The target is a flavodoxin-like domain-containing protein from Corynebacterium durum.

Target sequence: MTLYVITESFFGNTRRIGEVIATELDVVLYGAASAPTDFADGDAVIVGAPTHNGRLPTPATREKALAMEGARMYDNCAGLLEWLEEVRGKGSSVRAAAFDTVVPGGAWFGSAAKRSVKKLKRIGFQVDTPAEHFLVAGTPPVLRDGELVHARDWAARLAERWQVG

Starting minibinder sequence: SSEALREVVAIFRRLRELDKSEDEGYDDEWERLVNRLYEIVREYFPEDYPAFVVFQIKRGVKDADTDKVTEEEVLDFSDAIQELVK

This is the structural model for those sequences.
């Protein structure tokens, strides 16, 4: 069984959450452009992206994010949306979970993680946890206090649920 | 105007329906609806437009002064829309 943590990020916040999760689970972090798209039975995948317009980043919204001071390409060329279009699901034999970064109050009508959950289920992954949201604020966006602890705790709960350890 | 507000409410209601849907083939409709929201809010609710842009996490929109938007303003915008959509 192999566990993958896969992220897309522009201001480092989603990547930092991914790094905390990957450290807690003792696995490496992948950028979406370089992540595996094929999995074995019993594998698990955790995906993360910032929320743009209530959903996953797109080529158009990435261009706008990169125009902002402080943005950089942490995962060039392609993002999580493109990864989700290329990945081959294995039905209920591969588990998945999704997280995002989002402004406070922003996840109410849609978010990158909610969209990821739907797409992962459609592809055939087993998703048995709700989307997890990590809060950012400011311009440029930064993580709210406590969100790194939140990420560590969430990863520990996933490890317990998935009997990883 | 009341016509503009009714359209905003209708769009947010549709977005919530799509978000709850088992159908995941709605990306084009979602994009059209969000683009329409940007148009309406910019034209008819200019005082709310910077908070709306931050709420949508669409960084790099040059026609909005998002640097001064506070977390409270984003929450107030979110709360107001949720109340109207009930």
């Amino acid at each position: 069984m192999t566990l993958y943590v896969i992220t897309e990020s522009f201001f480092g916040n989603t990547r930092r959450i991914g790094e905390v999760i990957a450290t807690e689970l003792d696995v490496v972090l992948y950028g979406a452009a370089s992540a595996p798209t094929d999995f074995a039975d019993g594998d698990a995948v955790i995906v993360g992206a910032p929320t743009h317009n209530g959903r996953l980043p797109t080529p158009a919204t990435r261009e706008k994010a990169l125009a902002m001071e402080g943005a950089r390409m942490y995962d060039n060329c392609a993002g999580l949306l493109e990864w989700l279009e290329e990945v081959r699901g294995k039905g209920s034999s591969v588990r998945a979970a999704a997280f995002d970064t989002v402004v406070p109050g922003g996840a109410w009508f849609g978010s990158a993680a909610k969209r990821s959950v739907k797409k992962l289920k459609r592809i055939g992954f087993q998703v048995d946890t709700p989307a997890e949201h990590f809060l950012v604020a400011g311009t440029p966006p930064v993580l709210r206090d406590g969100e790194l602890v939140h990420a560590r705790d969430w990863a520990a709960r996933l490890a317990e649920r998935w009997q990883v350890g | 105007s009341s016509e503009a507000l009714r359209e905003v409410v209708a769009i947010f209601r549709r977005l919530r329906e799509l978000d709850k849907s088992e159908d995941e083939g709605y990306d084009d409709e979602w994009e059209r609806l969000v683009n329409r929201l940007y148009e309406i809010v910019r034209e008819y609710f200019p005082e709310d437009y910077p908070a709306f842009v931050v709420f949508q996490i669409k960084r790099g929109v040059k026609d909005a002064d998002t640097d001064k938007v506070t977390e409270e303003e984003v929450l107030d915008f979110s709360d107001a829309i949720q109340e109207l959509v009930k």

All structures here are modeled, and every statement about binding is a prediction drawn from them rather than a measurement.

The first mutant has tyrosine in place of binder Phe12, and it is far less likely to bind than the starting design, by the model. Phe12, in helix 1, rests against target Phe109. The mutant cannot be placed on the target with confidence, so there are no new contacts to explain the drop. The starting design remains the current lead.

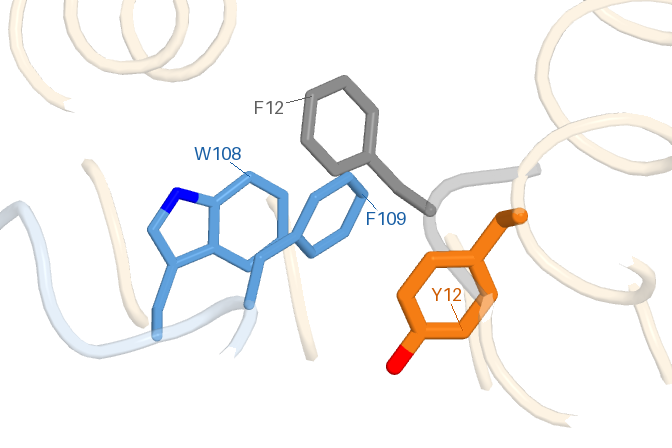
Tyrosine (orange) in place of binder Phe12 (gray), with target Trp108 and Phe109 in blue. Here and below, any dashes link polar atoms that lie close in one sampled model; the description keeps to bonds found in a majority of the models.

With isoleucine in place of binder Leu18, predicted binding is greatly reduced. Leu18, also in helix 1, hydrogen bonds to target Lys118 through its backbone. Isoleucine branches close to the backbone and generally suits helices less well than leucine, but without a reliable model of the complex this explanation is only a guess. Leu18 stays.

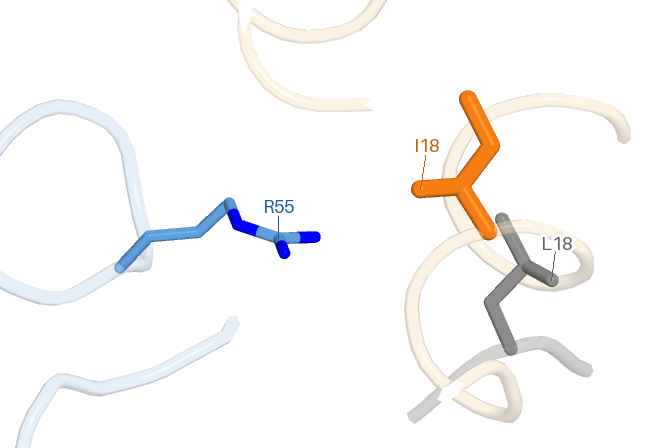
Isoleucine in place of binder Leu18, shown with target Arg55.

Glycine in place of binder Ile57 outperforms the current lead in silico by a wide margin. The isoleucine, in the loop after helix 3, lies against target Thr51, Val102 and Val103, whereas glycine only grazes Thr51 and His52. Elsewhere, binder Phe12, Tyr38 and Gln56 gain packing against target Trp108, Asn53 and Phe109, respectively, although binder Asp27 loses its salt bridge to target Arg55. Removing the side chain may let the surrounding surfaces settle together. This mutant becomes the current lead.

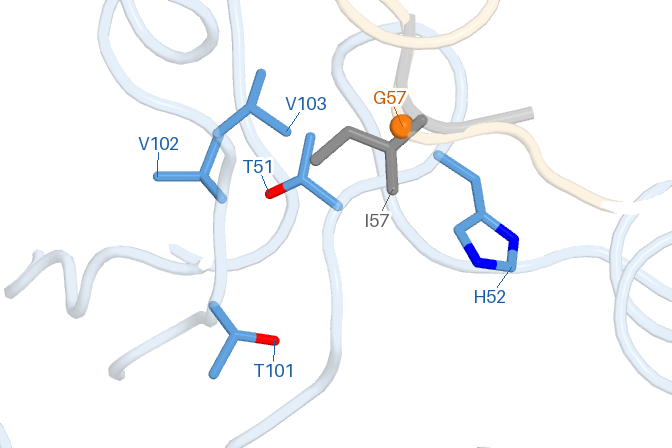
Glycine in place of binder Ile57, near target Thr51, His52, Val102 and Val103.

Tyrosine in place of binder Gly57 is predicted to be very harmful. The ring reaches much more of the target than glycine does, touching Pro50, Thr51, His52, Val103, Val136 and Pro141. However, binder Arg16 and Asp19 lose contact with target Phe109, and binder Glu24 loses a backbone hydrogen bond to target Arg115. Bulk here seems to add local contacts at the expense of the wider fit, and Gly57 is kept.

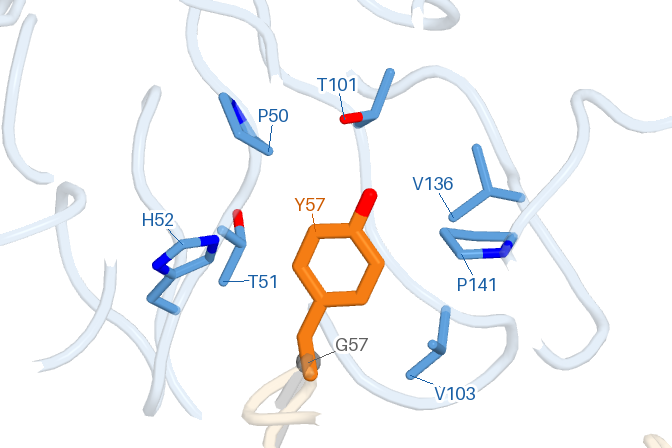
Tyrosine in place of binder Gly57, among target Pro50, Thr51, His52, Val103, Val136 and Pro141.

Aspartate in place of binder Glu24 leaves predicted binding essentially unchanged. From the loop after helix 1, glutamate forms salt bridges with target Lys119 and Arg122. Aspartate keeps both and engages target Arg115 through a salt bridge instead of a backbone hydrogen bond. This basic patch apparently accepts either length of acidic side chain. The current lead retains Glu24.

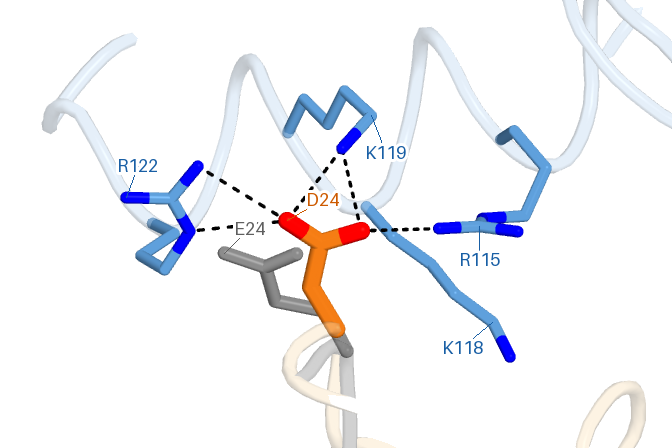
Aspartate in place of binder Glu24, facing target Arg115, Lys118, Lys119 and Arg122.

Tyrosine in place of binder Phe12, now alongside Gly57, is predicted to be harmless but brings no advantage. Both rings sit against target Trp108 and Phe109, so the added hydroxyl can evidently be accommodated. The same substitution fares very badly in the starting design, which suggests that its effect depends on how the rest of the binder is seated. Phe12 stays.

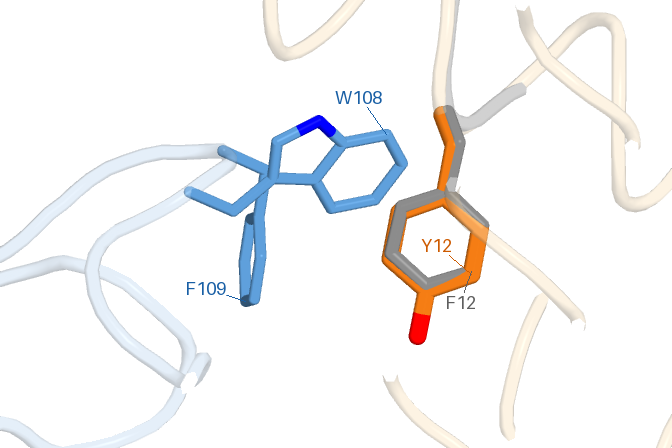
Tyrosine in place of binder Phe12, beside target Trp108 and Phe109.

With asparagine in place of binder Lys58, predicted binding is improved. The lysine, in the loop after helix 3, lies against target Asn53, Thr61 and Lys64. The shorter asparagine only brushes these residues, while binder Val61 gains a contact with target Lys64. Removing a positive charge beside a target lysine may relieve repulsion, though the smaller size could matter as well. The current lead now carries Gly57 and Asn58.

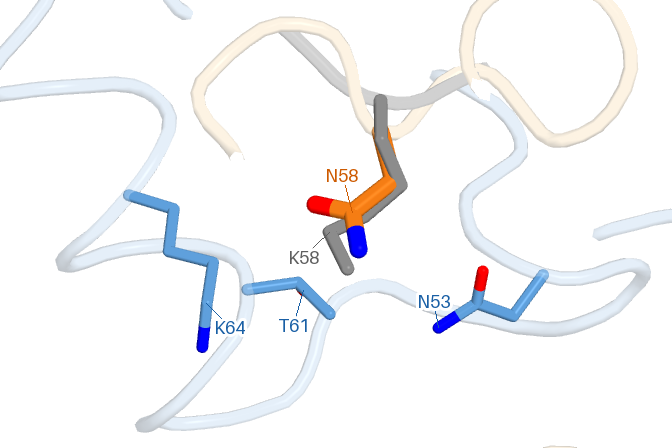
Asparagine in place of binder Lys58, near target Asn53, Thr61 and Lys64.

A mutant with methionine in place of binder Ile81 is about as likely to bind as the current lead, by the model. Either hydrophobic side chain reaches target Trp108 from helix 4. Binder Phe55 gains a contact with that tryptophan, while binder Arg16 loses its hold on target Trp108 and Phe109. The gains and losses may roughly cancel, and the substitution is not adopted.

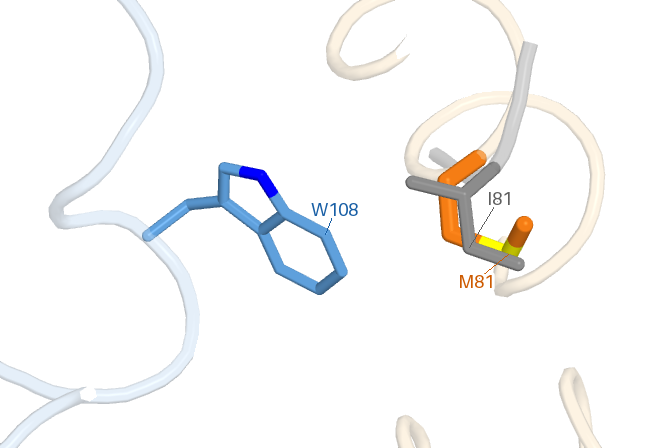
Methionine in place of binder Ile81, beside target Trp108.

Tyrosine in place of binder Glu24 underperforms the current lead in silico. It still touches target Lys118 and Arg122 and adds a backbone hydrogen bond to Arg115, but the salt bridges to Lys119 and Arg122 disappear. Given that aspartate is tolerated, the likely cause is the loss of negative charge opposite this basic target helix. Glu24 is retained.

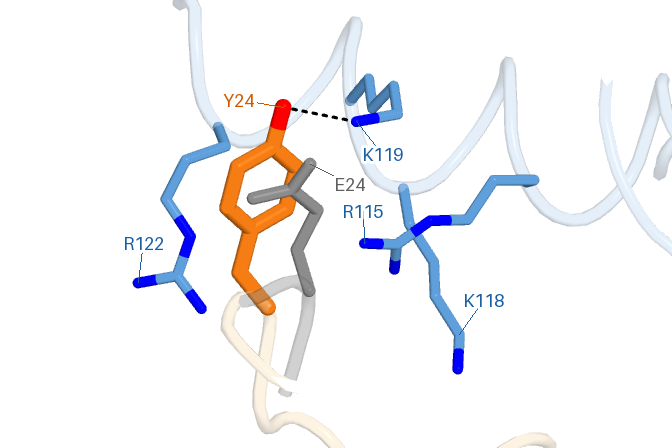
Tyrosine in place of binder Glu24, facing target Arg115, Lys118, Lys119 and Arg122.

Glutamine in place of binder Asp19 is predicted to be harmful. The aspartate, in helix 1, touches target Phe109 and forms a salt bridge with Lys114. Neutral glutamine instead hydrogen bonds to the target backbone at Trp108 and Phe109. Its own backbone bond to target Lys118 survives, but those from binder Leu18 and Asp23 are lost. The new bonds apparently cannot make up for these and the charge pair, so Asp19 stays.

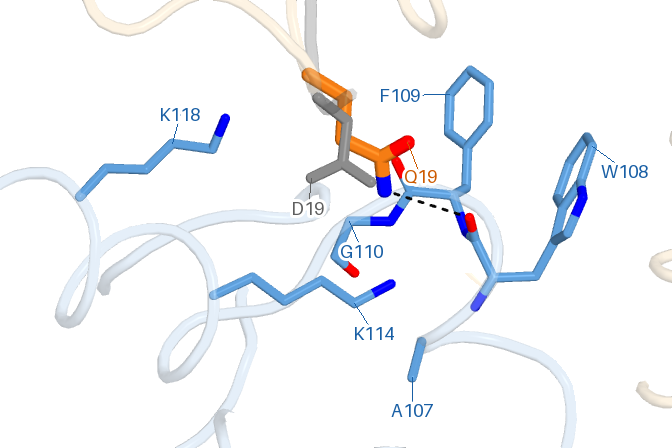
Glutamine in place of binder Asp19, with target Trp108, Phe109, Lys114 and Lys118.

With leucine in place of binder Val85, predicted binding is reduced. Both residues contact target Trp108 from the end of helix 4. In the mutant, binder Arg16 loses its hydrogen bond to the Trp108 backbone and its contact with target Phe109. Those same losses accompany the harmless methionine at position 81, however, so the contacts do not clearly explain the result. Val85 is kept.

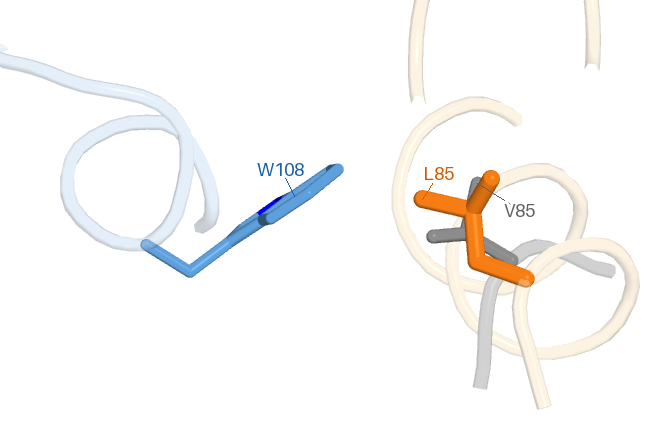
Leucine in place of binder Val85, beside target Trp108.

Methionine in place of binder Gln56 performs on a par with the current lead in silico. In helix 3, both residues lie against target Asn53 and Phe109 and form a main-chain hydrogen bond with the Asn53 backbone. That bond needs no side-chain amide, which may be why a nonpolar residue of similar length serves equally well. Gln56 remains.

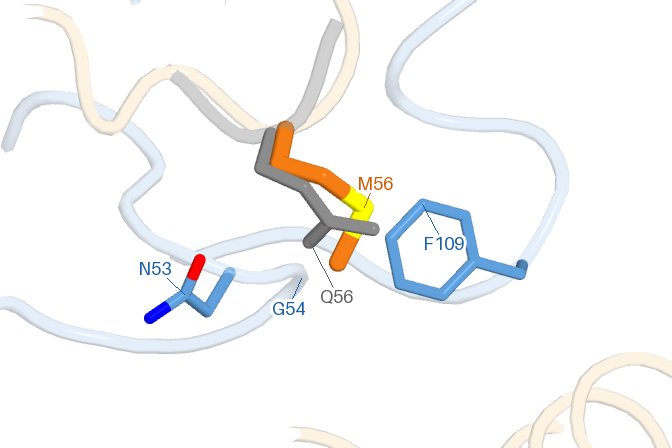
Methionine in place of binder Gln56, near target Asn53, Gly54 and Phe109.

Glutamate in place of binder Arg59 makes the design far less likely to bind, by the model. The arginine, in the loop after helix 3, lies along target Met68, Thr139 and Pro141, hydrogen bonding to Thr139 and the backbone of Gly138. Glutamate leaves these partners for target Phe11, His52 and Ala65. Farther away, binder Phe12 loses contact with target Trp108, and binder Arg16 comes near the like charge of target Lys114. The charge reversal seems to redirect the loop and disturb the wider interface. Arg59 is retained.

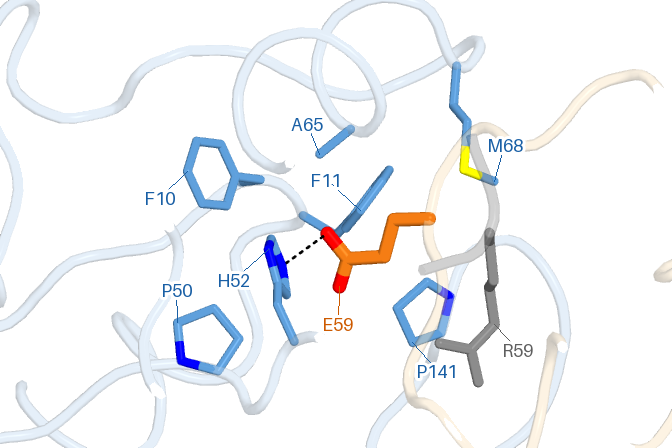
Glutamate in place of binder Arg59, among target Phe11, His52, Ala65, Met68 and Pro141.

Serine in place of binder Arg16 is predicted to be harmless, with no clear gain. From helix 1, arginine covers target Trp108 and Phe109 and hydrogen bonds to the Trp108 backbone, whereas serine scarcely reaches either. New contacts, including binder Phe55 with target Trp108 and binder Glu71 with target Pro104, may compensate, or the arginine may simply contribute little. The current lead is unchanged.

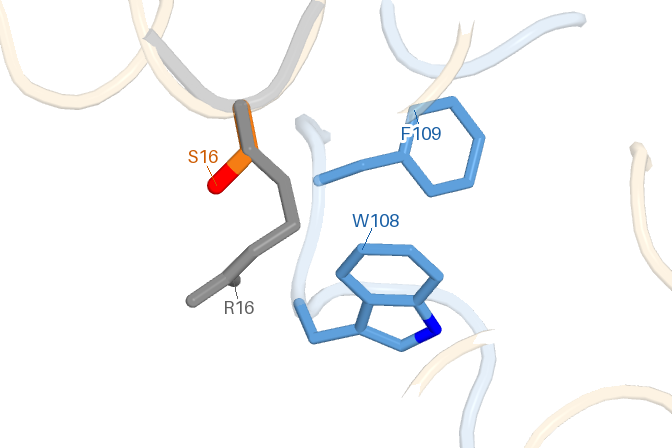
Serine in place of binder Arg16, beside target Trp108 and Phe109.

Aspartate in place of binder Glu24, this time with Asn58 present, again leaves predicted binding about the same. Both acids touch target Lys118 and form salt bridges with Lys119 and Arg122. This supports the inference that charge matters more than reach at this position. Glu24 stays.

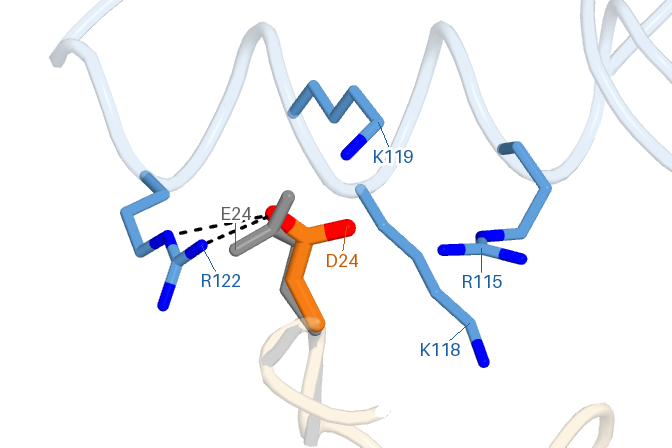
Aspartate in place of binder Glu24, with target Arg115, Lys118, Lys119 and Arg122.

Tryptophan in place of binder Ile81 underperforms in silico. Despite its size, it makes only glancing contact with target Trp108, against which isoleucine sits closely. Packing around target Phe109 also shifts, with binder Val34 and Leu37 arriving as Arg16 and Asp19 leave. The rigid double ring probably fits poorly in a space that suits isoleucine or flexible methionine. Ile81 is kept.

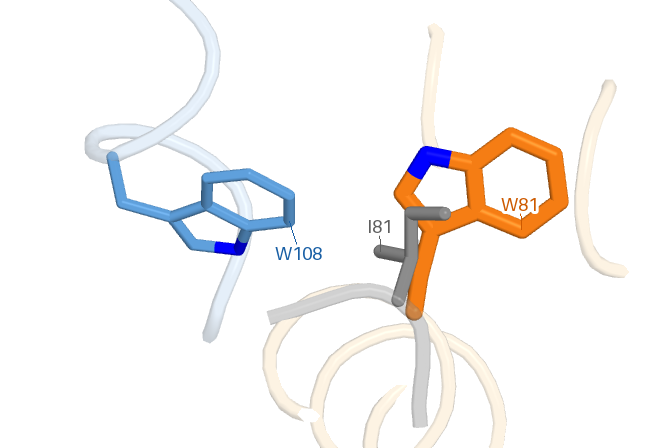
Tryptophan in place of binder Ile81, shown with target Trp108.

With histidine in place of binder Arg59, predicted binding is effectively unchanged. Histidine preserves the contacts with target Met68, Thr139 and Pro141 but lacks arginine's hydrogen bonds. Set beside the glutamate result, this suggests that covering that surface matters more than those bonds or a full positive charge. The substitution is not carried forward.

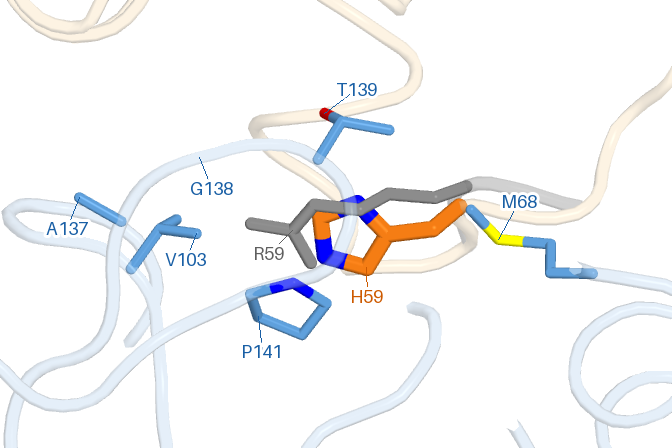
Histidine in place of binder Arg59, near target Met68, Gly138, Thr139 and Pro141.

The best design of the series has glycine in place of Ile57 and asparagine in place of Lys58. By the model, it is far more likely to bind than the starting design, and its interface is predicted with confidence.

Final sequence: SSEALREVVAIFRRLRELDKSEDEGYDDEWERLVNRLYEIVREYFPEDYPAFVVFQGNRGVKDADTDKVTEEEVLDFSDAIQELVK

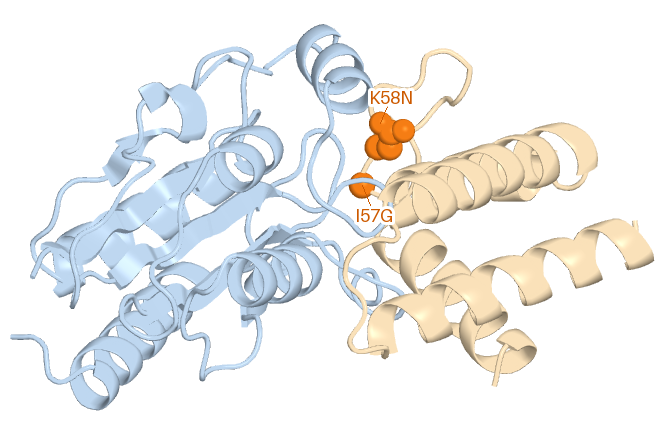
The whole final complex, with the target in pale blue, the binder in pale orange and the side chains that differ from the start as orange spheres.

The predictions favor a binder that meets the target's basic helix with acidic side chains: binder Asp19 against target Lys114, glutamate or aspartate at position 24 against Lys119 and Arg122, and the untested Asp27 against Arg115 and Lys119. They also favor a largely hydrophobic surround for target Trp108 and Phe109, with an aromatic ring at binder position 12, isoleucine or methionine at 81 and valine at 85. Binder Trp30 and Phe55 add to that surface, while Trp30, Tyr38 and the backbone of residue 56 hydrogen bond to target Asn53. Of these, only position 56 is varied, and it accepts glutamine or methionine.

In the binder loop after helix 3, the model prefers glycine at 57, asparagine over lysine at 58, and arginine or histidine at 59 to cover target Met68, Thr139 and Pro141. It disfavors bulk at binder position 57, glutamate at 59, neutral replacements at 19 and 24, tryptophan at 81, leucine at 85 and, at least in the starting design, isoleucine at 18. Overall, the predictions favor side chains that preserve the fit of the whole interface, even when they touch little of the target themselves.